# Mutations at the interface of a minibinder against a heme NO-binding domain

The target is a heme NO-binding domain-containing protein from Bacteroidota.

Target sequence: MYGIINKAIEGLVTENFGSEKWDQIKVQSGIKEDRFLSNDHYEDATTYQLIGAASHVLGISQNEILLAFGKYWILNTGHQHYGTLMHAGGTSLKEFLLNLPNFHSRVMLIYPSITPPDFKVFTITDKELHLYYYSTRPGLTYFAEGLIVGLAESFQETIAVVLLQQRVGERDPDIFKISWV

Starting minibinder sequence: MSARERYLERLAAFLRRAVANNGRVYFPKPKGKKKARLLLELIREPDGSARVVAIFNGRRFTAPVPAGADPDEAIERQVDRGIRLLRRWLDAN

Co-folded model of the target and the binder:
Amino acid sequence: MYGIINKAIEGLVTENFGSEKWDQIKVQSGIKEDRFLSNDHYEDATTYQLIGAASHVLGISQNEILLAFGKYWILNTGHQHYGTLMHAGGTSLKEFLLNLPNFHSRVMLIYPSITPPDFKVFTITDKELHLYYYSTRPGLTYFAEGLIVGLAESFQETIAVVLLQQRVGERDPDIFKISWV
Amino acid sequence: MSARERYLERLAAFLRRAVANNGRVYFPKPKGKKKARLLLELIREPDGSARVVAIFNGRRFTAPVPAGADPDEAIERQVDRGIRLLRRWLDAN
């Protein structure tokens, strides 16, 4: 993964729990890096070790850490880099999500990767969407939920999210039901 | 009945449906000062028991559901709690 991802984990921890907790997490993780450079490539294992260590040190499940991280990623990186693009694609979360597969450049801004995830979005009713999340990386279901939650907060909307299907194999999607009041 | 109370009734019905279907409900952080965050979730255990968890502004409330029991009463209780906490927050903010 790119170092900007690992730096965002550092940012999440330091802003919400303080630099002392971040120092404990680095020690617990066993990583060698003193700092992360945004454009450098790091092994995926480094990111997973950081998540596991954060879970251990903070006493929060890995799934809750991933969810918080996905939300932080949107609200920090997204606010700075795609705020104008968000509103150009629609004025609501529903419009944004329905247009997301058609705006590949916006997927790349939200998730800059050599192999970005694929999204498919289906209208079920005026108050319900299904979002399919395809990724080459395992274990990111709750990170993807965090991205959805971060987007909902950006649009100031209350949503319910139901995980209809969790990925099993590499070709399987996570499927989220997203509904409104 | 006021427009706020009509919204809170629709919200309560929405929360019950979402939680009964293992959904998680997310409220946005208000821009500026204070946040009203309500998370509601039904968690099923391998032994057939369950619990309904409400988290309001970081405070956790748990209603247990014994194995074989219908979770509807616990869902109703936690939804009612969430709505009461949200109403008080709206009145104060």
């Amino acid at each position: 993964m790119y170092g900007i991802i690992n730096k965002a984990i550092e940012g999440l921890v330091t802003e919400n729990f303080g630099s002392e907790k971040w120092d404990q997490i680095k020690v617990q993780s066993g990583i060698k890096e003193d700092r992360f450079l945004s454009n450098d490539h790091y092994e995926d294992a480094t990111t997973y070790q950081l998540i596991g260590a954060a879970s251990h040190v903070l006493g929060i499940s890995q799934n809750e850490i991933l969810l918080a991280f996905g939300k932080y990623w949107i609200l920090n990186t997204g606010h700075q880099h795609y705020g104008t693009l968000m509103h150009a694609g629609g004025t609501s979360l529903k419009e944004f999500l329905l247009n997301l597969p058609n705006f590949h450049s916006r997927v790349m801004l939200i998730y800059p990767s050599i192999t970005p995830p694929d999204f498919k979005v289906f209208t079920i009713t005026d108050k319900e969407l299904h979002l399919y999340y395809y990724s080459t990386r395992p274990g990111l279901t709750y990170f993807a939920e965090g991205l959805i939650v971060g987007l909902a907060e950006s649009f100031q909307e209350t949503i319910a999210v139901v995980l209809l299907q969790q990925r099993v194999g590499e070709r399987d999607p996570d499927i989220f039901k997203i509904s409104w009041v | 009945m006021s427009a706020r109370e009509r919204y809170l009734e629709r919200l309560a019905a929405f929360l019950r449906r979402a939680v009964a279907n293992n959904g998680r409900v997310y409220f946005p952080k208000p821009k500026g000062k204070k946040k009203a965050r309500l998370l509601l979730e039904l968690i099923r255990e391998p032994d057939g028991s369950a619990r309904v968890v409400a988290i309001f502004n970081g405070r956790r409330f748990t209603a247990p559901v014994p194995a074989g029991a219908d979770p509807d009463e616990a869902i109703e209780r936690q939804v009612d709690r969430g709505i009461r906490l949200l109403r008080r927050w709206l009145d104060a903010n």

All structures and outcomes described here are predicted by computation, and none comes from a binding experiment.

## The binder's first helix and first strand

Trial 1 introduces F14→Y, and the predicted effect is strongly negative. In the starting design, F14 projects from the binder's first helix onto a mostly nonpolar patch formed by target I159, A160, S179, W180 and V181. With tyrosine, the binder cannot be placed on the target with confidence. Only a hydroxyl is added, so the patch may lack the room or the hydrogen-bonding partner that this group needs.

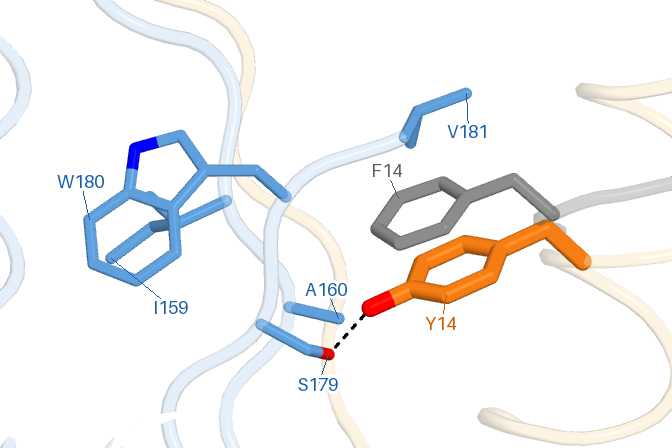
F14→Y, with the old side chain in gray, the new one in orange, and target I159, A160, S179, W180 and V181 in blue. Here and below, any dashes link polar atoms that lie close in one sampled model; the discussion ignores those that don't recur across predictions.

Trial 2, F14→S/K29→R, also has a large negative predicted effect relative to the starting design. Serine removes the aromatic ring, while arginine keeps the charge of K29, a first-strand residue lying against target E153. No reliable binding mode emerges. Loss of the ring is the likelier cause, although the mutations are not tested separately.

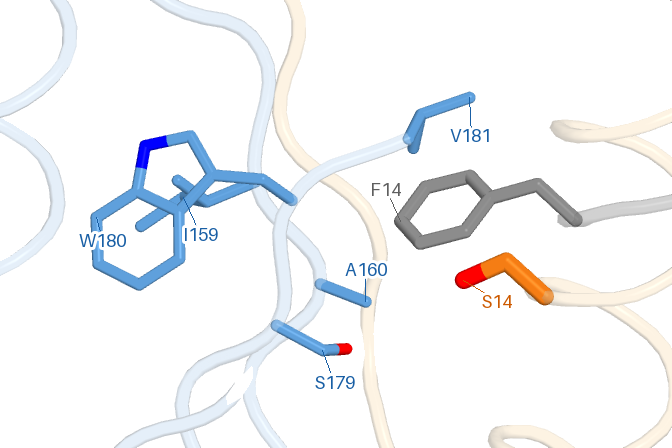
F14→S beside target I159, A160, S179, W180 and V181.

For K29→H, in trial 3, the predicted effect is essentially neutral. The lysine rests on target E153 and makes backbone hydrogen bonds to E153 and Q156, whereas histidine only grazes E153. These contacts therefore seem dispensable. The starting design remains the running best.

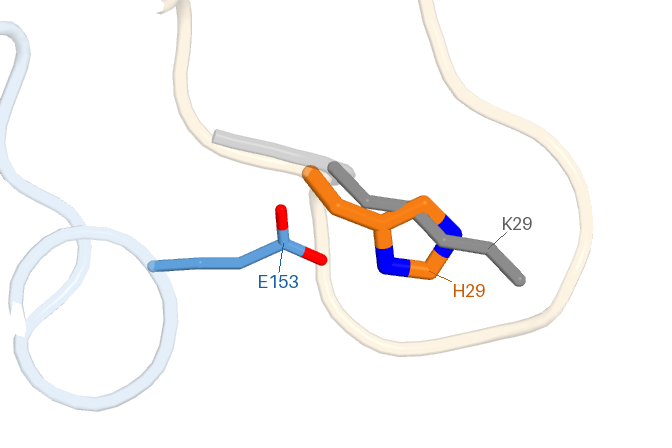
K29→H next to target E153.

Trial 4 tests F14→R/Y26→V, with a sharply negative predicted effect. Binder Y26, on the first strand, sits against target L67, E145, V149 and V161, hydrogen-bonds to E145 and pairs its backbone with I159. The variant has no dependable placement. It both shrinks this side chain and puts a charge on the patch that F14 covered, and either change could be responsible.

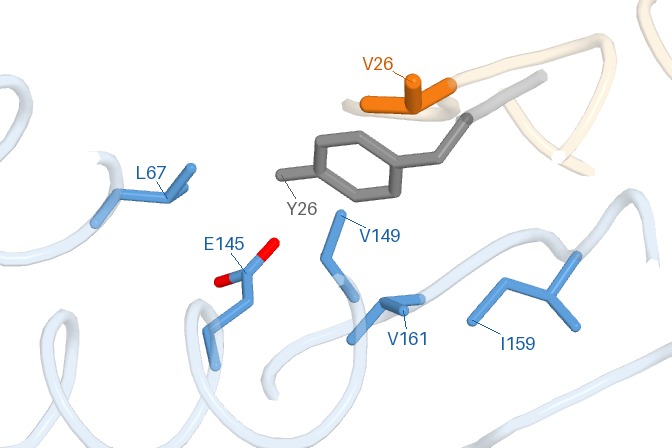
Y26→V, with the variant laid onto the earlier design's pose, among target L67, E145, V149, I159 and V161.

In trial 5, Y26→L alone gives a strongly negative predicted effect. Leucine is hydrophobic and can in principle make the same backbone hydrogen bond, yet the modelled complex becomes uncertain. A branched aliphatic group probably cannot match the reach and flat surface of the ring against target L67 and V149.

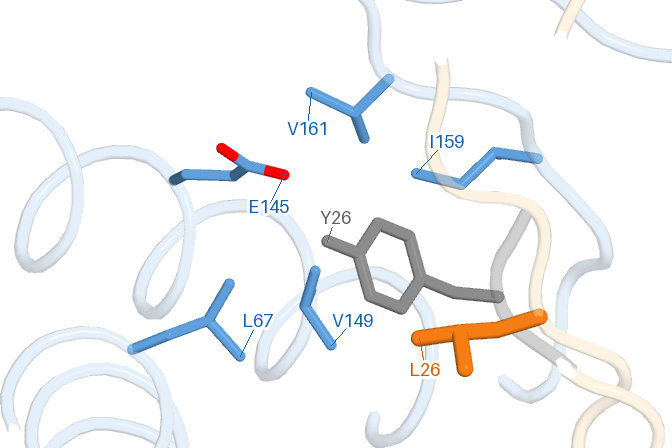
Y26→L among target L67, E145, V149, I159 and V161.

The predicted effect of K29→L in trial 6 is negative, though less severe. The lysine's contacts with target E153 and Q156 give way to a poorly defined arrangement. Since histidine gave up most of those contacts without penalty, they do not explain this result.

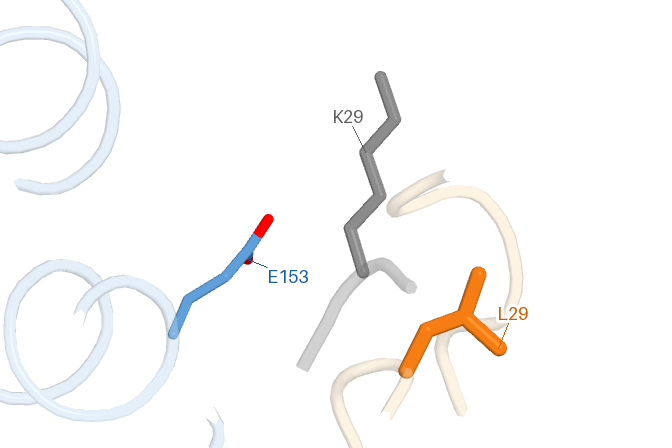
K29→L next to target E153.

## The start of the first strand and the preceding loop

Trial 7 reverses a charge with R24→E, and its predicted effect is strongly negative. Binder R24 forms a salt bridge with target E64, and its backbone hydrogen-bonds to that of target V161. The glutamate variant finds no convincing position. Replacing an attraction with a repulsion beside E64 is a plausible reason.

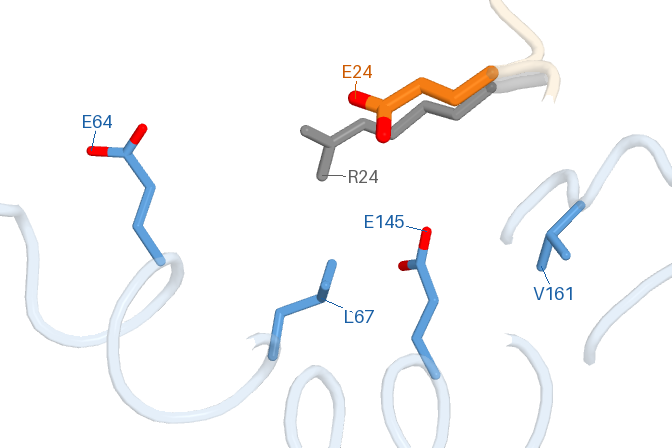
R24→E near target E64, L67, E145 and V161.

G23→V, in trial 8, has a large negative predicted effect. G23 lies in the binder loop just before the first strand and only brushes target V161 and V162. With valine, the docking is uncertain. Glycine permits backbone angles and close approaches that a β-branched residue resists, so valine may distort the entry into the strand or crowd the target.

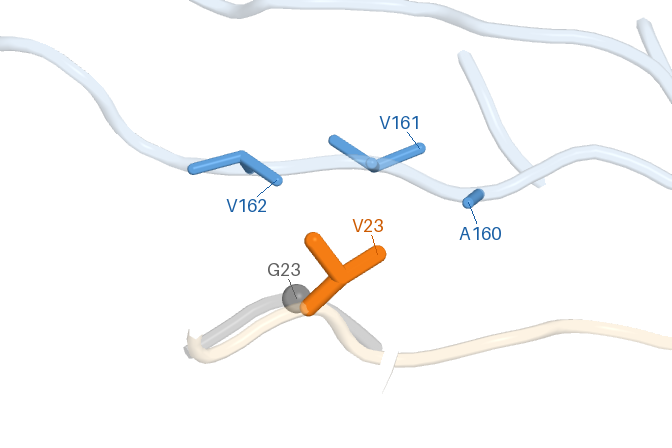
G23→V beside target A160, V161 and V162.

Trial 9 makes R24→L, and the predicted effect is again heavily negative. Leucine cannot form the salt bridge to target E64, and no trustworthy complex results. Because neutral and acidic replacements both fare badly, repulsion alone is an insufficient explanation. The long, positively charged side chain itself appears useful near this acidic surface.

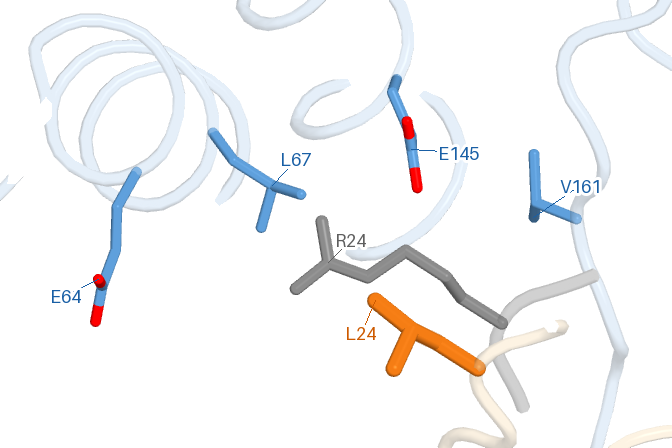
R24→L near target E64, L67, E145 and V161.

With G23→F/R37→I, trial 10 has a strongly negative predicted effect. Binder R37, on the second strand, makes a salt bridge with target E153 while lying close to the like charge of target K71. Isoleucine removes both the attraction and the possible repulsion, and phenylalanine adds bulk to the loop. The binder's placement becomes unreliable, which fits a preference for glycine at position 23, but neither mutation is isolated.

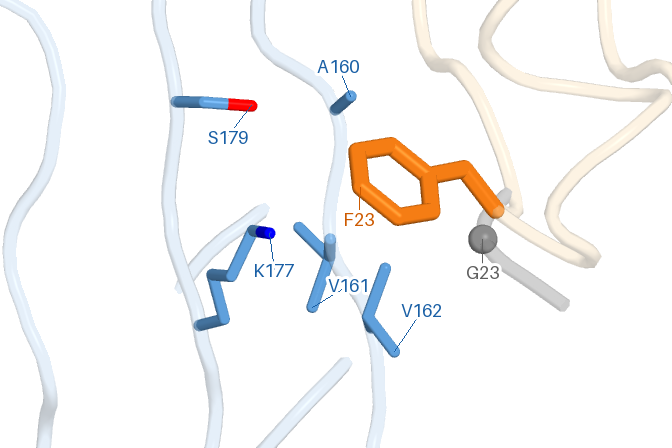
G23→F beside target A160, V161, V162, K177 and S179.

Trial 11 brings V25→N, whose predicted effect is also strongly negative. Binder V25 lies against target A160, between two binder residues that hydrogen-bond to the target's backbone. The asparagine variant has no well-defined binding mode. Its polar amide is probably a poor partner for the alanine methyl group, and asparagine also favors strand geometry less than valine does.

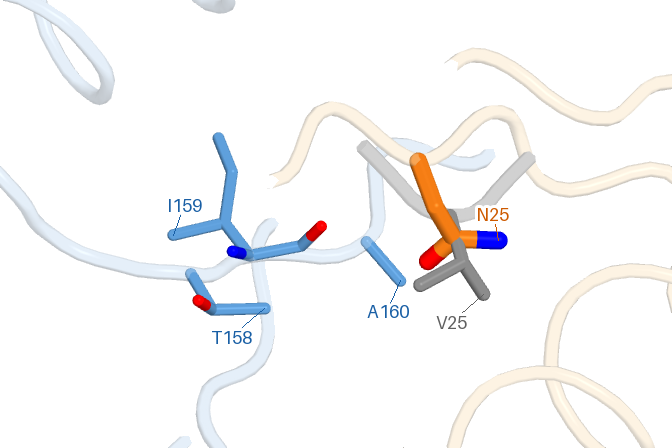
V25→N facing target T158, I159 and A160.

## The helix face over the target's C-terminal strand

In trial 12, the predicted effect of L11→D is large and negative. Binder L11, on the first helix, makes only marginal contact with target V181, yet aspartate leaves the complex unresolved. So light a contact hardly explains the outcome, and the charge may instead disturb the binder's own packing. The running best is still the starting design.

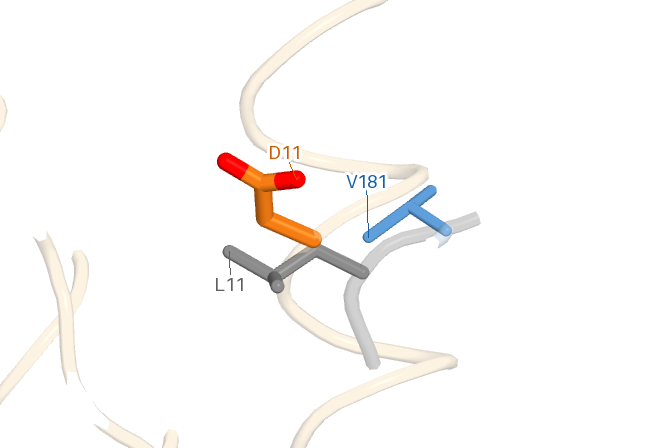
L11→D near target V181.

Trial 13 introduces A18→E/D72→R, and the predicted effect is strongly positive. Binder A18, on the first helix, scarcely reaches target A160. The longer glutamate lies against A160, forms a salt bridge with target K177 and hydrogen-bonds to target S179. Binder position 72, on the second helix, has no persistent target contact as either aspartate or arginine.

The contacts suggest that E18 helps by reaching polar partners at the rim of the patch covered by binder F14. An indirect contribution from R72 cannot be excluded, because the mutations arrive together. Both are carried forward in the new running best.

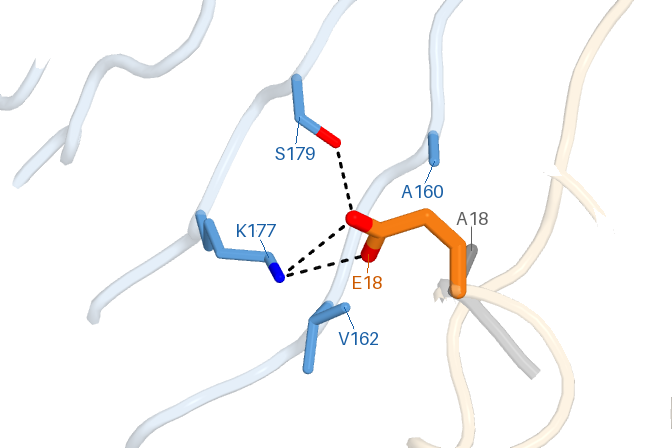
A18→E with target A160, V162, K177 and S179.

Against this running best, L11→K/K31→R in trial 14 has a strongly negative predicted effect. Binder L11 by now rests on target V181. Lysine exchanges that contact for a hydrogen bond to target T158, and binder Y7 loses its contact with V181 as well. At position 31 of the first strand, lysine and arginine both lie against target Q156. The loss of nonpolar cover around V181 is thus the more plausible cause, though it is not isolated.

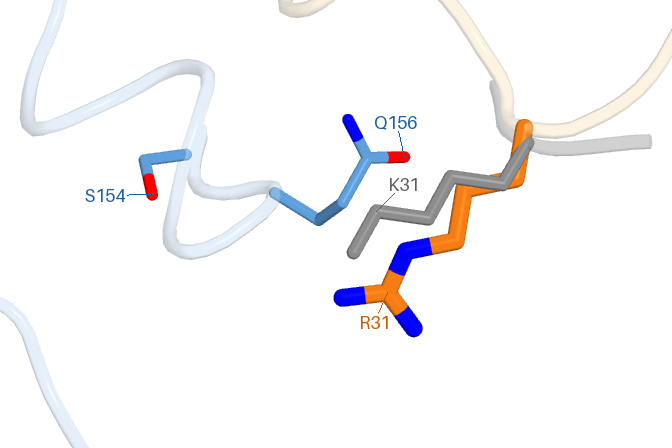
K31→R beside target S154 and Q156.

## The strands alongside the target's helices

Trial 15 tests K29→M, and the predicted effect is positive. In the running best, the lysine lies against target E153 and makes a backbone hydrogen bond to target Q156. Methionine settles on target T158 instead, and the binder shifts. Binder E18 and N22 gain contact with target V162, and binder R24 with target Y142. In exchange, binder Y7, F14 and E18 part from target V181, W180 and A160, respectively.

Hydrophobicity alone is an unlikely explanation, since leucine was unfavorable here, albeit in the starting design. The flexible, unbranched methionine may fit T158 better, or the benefit may come from the wider rearrangement. M29 joins the running best.

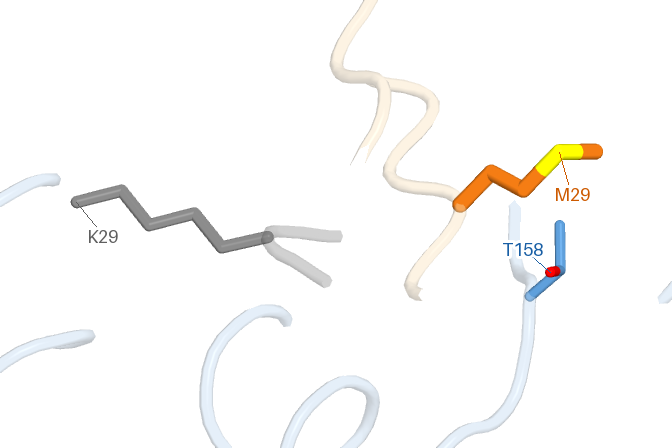
K29→M next to target T158, with the old binder laid onto the new pose.

P28→V, in trial 16, likewise has a positive predicted effect. The proline, in the binder's first strand, touches target V149 and I159. Valine lies against target V149 and E153 and makes a backbone-to-backbone hydrogen bond with I159. Proline has no amide hydrogen to donate, so replacing it probably lets the binder and target strands pair more fully.

Elsewhere, binder Y7 and F27 gain contact with target V181, and binder R37 with target K71. F27 leaves target I159 and A160, and binder K35 loses its salt bridge to target E153. V28 is carried forward.

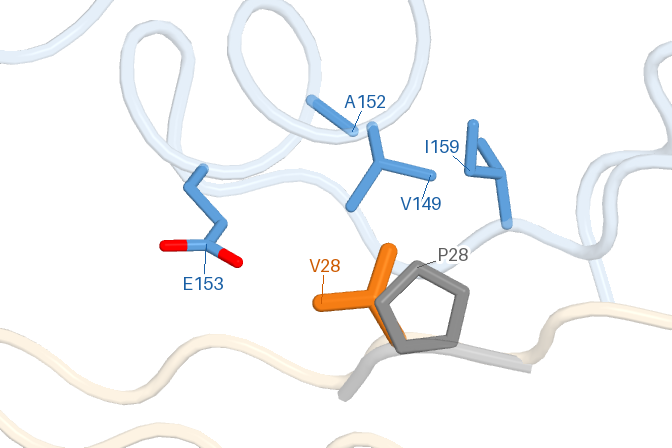
P28→V among target V149, A152, E153 and I159.

Trial 17 makes V28→T/K35→H, with a roughly neutral predicted effect. Threonine keeps the backbone bond to target I159 and the contact with target E153, but trades packing against V149 for a hydrogen bond to E153. On the second strand, histidine rests on E153 as lysine did and adds a hydrogen bond to target Q156. Meanwhile, binder G32 loses its backbone bond to Q156, and binder P30 moves from target E153 to T158. Gains and losses appear to balance while the strand pairing persists, and neither mutation is retained.

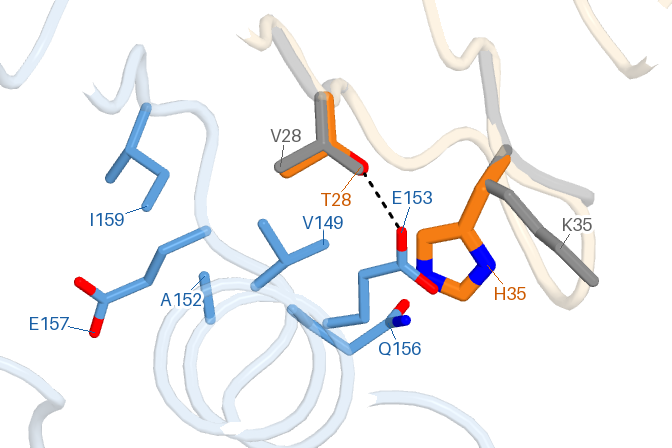
V28→T/K35→H with target V149, A152, E153, Q156, E157 and I159.

For Y26→F, in trial 18, the predicted effect is negligible. In the running best, binder Y26 hydrogen-bonds to target K71, lies against target L67 and V149, and pairs its backbone with target V161. Phenylalanine keeps all of these except the bond to K71. Together with the earlier leucine result, this suggests that the ring matters more than the hydroxyl. The running best keeps tyrosine.

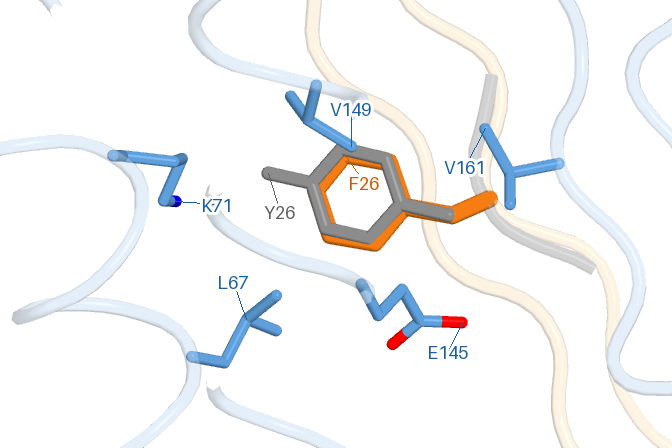
Y26→F among target L67, K71, E145, V149 and V161.

## The interface as a whole

The best design overall is that of trial 16, which carries A18→E/P28→V/K29→M/D72→R. The combined predicted effect relative to the starting design is strongly positive, and the interface is modelled with confidence.

Final sequence: MSARERYLERLAAFLRREVANNGRVYFVMPKGKKKARLLLELIREPDGSARVVAIFNGRRFTAPVPAGADPREAIERQVDRGIRLLRRWLDAN

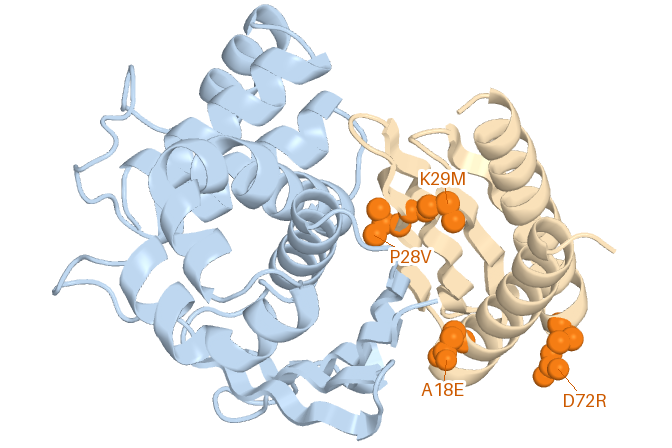
The whole final complex, with the target in pale blue, the binder in pale orange, and side chains that differ from the start as orange spheres.

The predictions favor a binder whose first strand pairs with the target's backbone at I159 and V161. On that strand, position 26 is best served by an aromatic ring, tyrosine or phenylalanine, against target L67 and V149. Position 28 suits a β-branched residue with a free backbone amide. Valine is favored at 25, methionine at 29 beside target T158, and glycine at 23 in the preceding loop. Arginine at 24 finds an acidic partner on the target, E64 at the start and E145 in the final design, where binder R60 pairs with E64 and binder R37 with target E153.

On the binder's first helix, the predictions favor phenylalanine at 14 and leucine at 11 over the target surface around A160 and V181. They also favor glutamate at 18 within reach of target K177, although it is tested only together with R72. The changes to avoid in the binder are a charge at 11, added polarity at 14 or 25, bulk at 23, loss of the positive charge at 24, an aliphatic residue at 26, proline at 28 and, at least in the starting design, leucine at 29.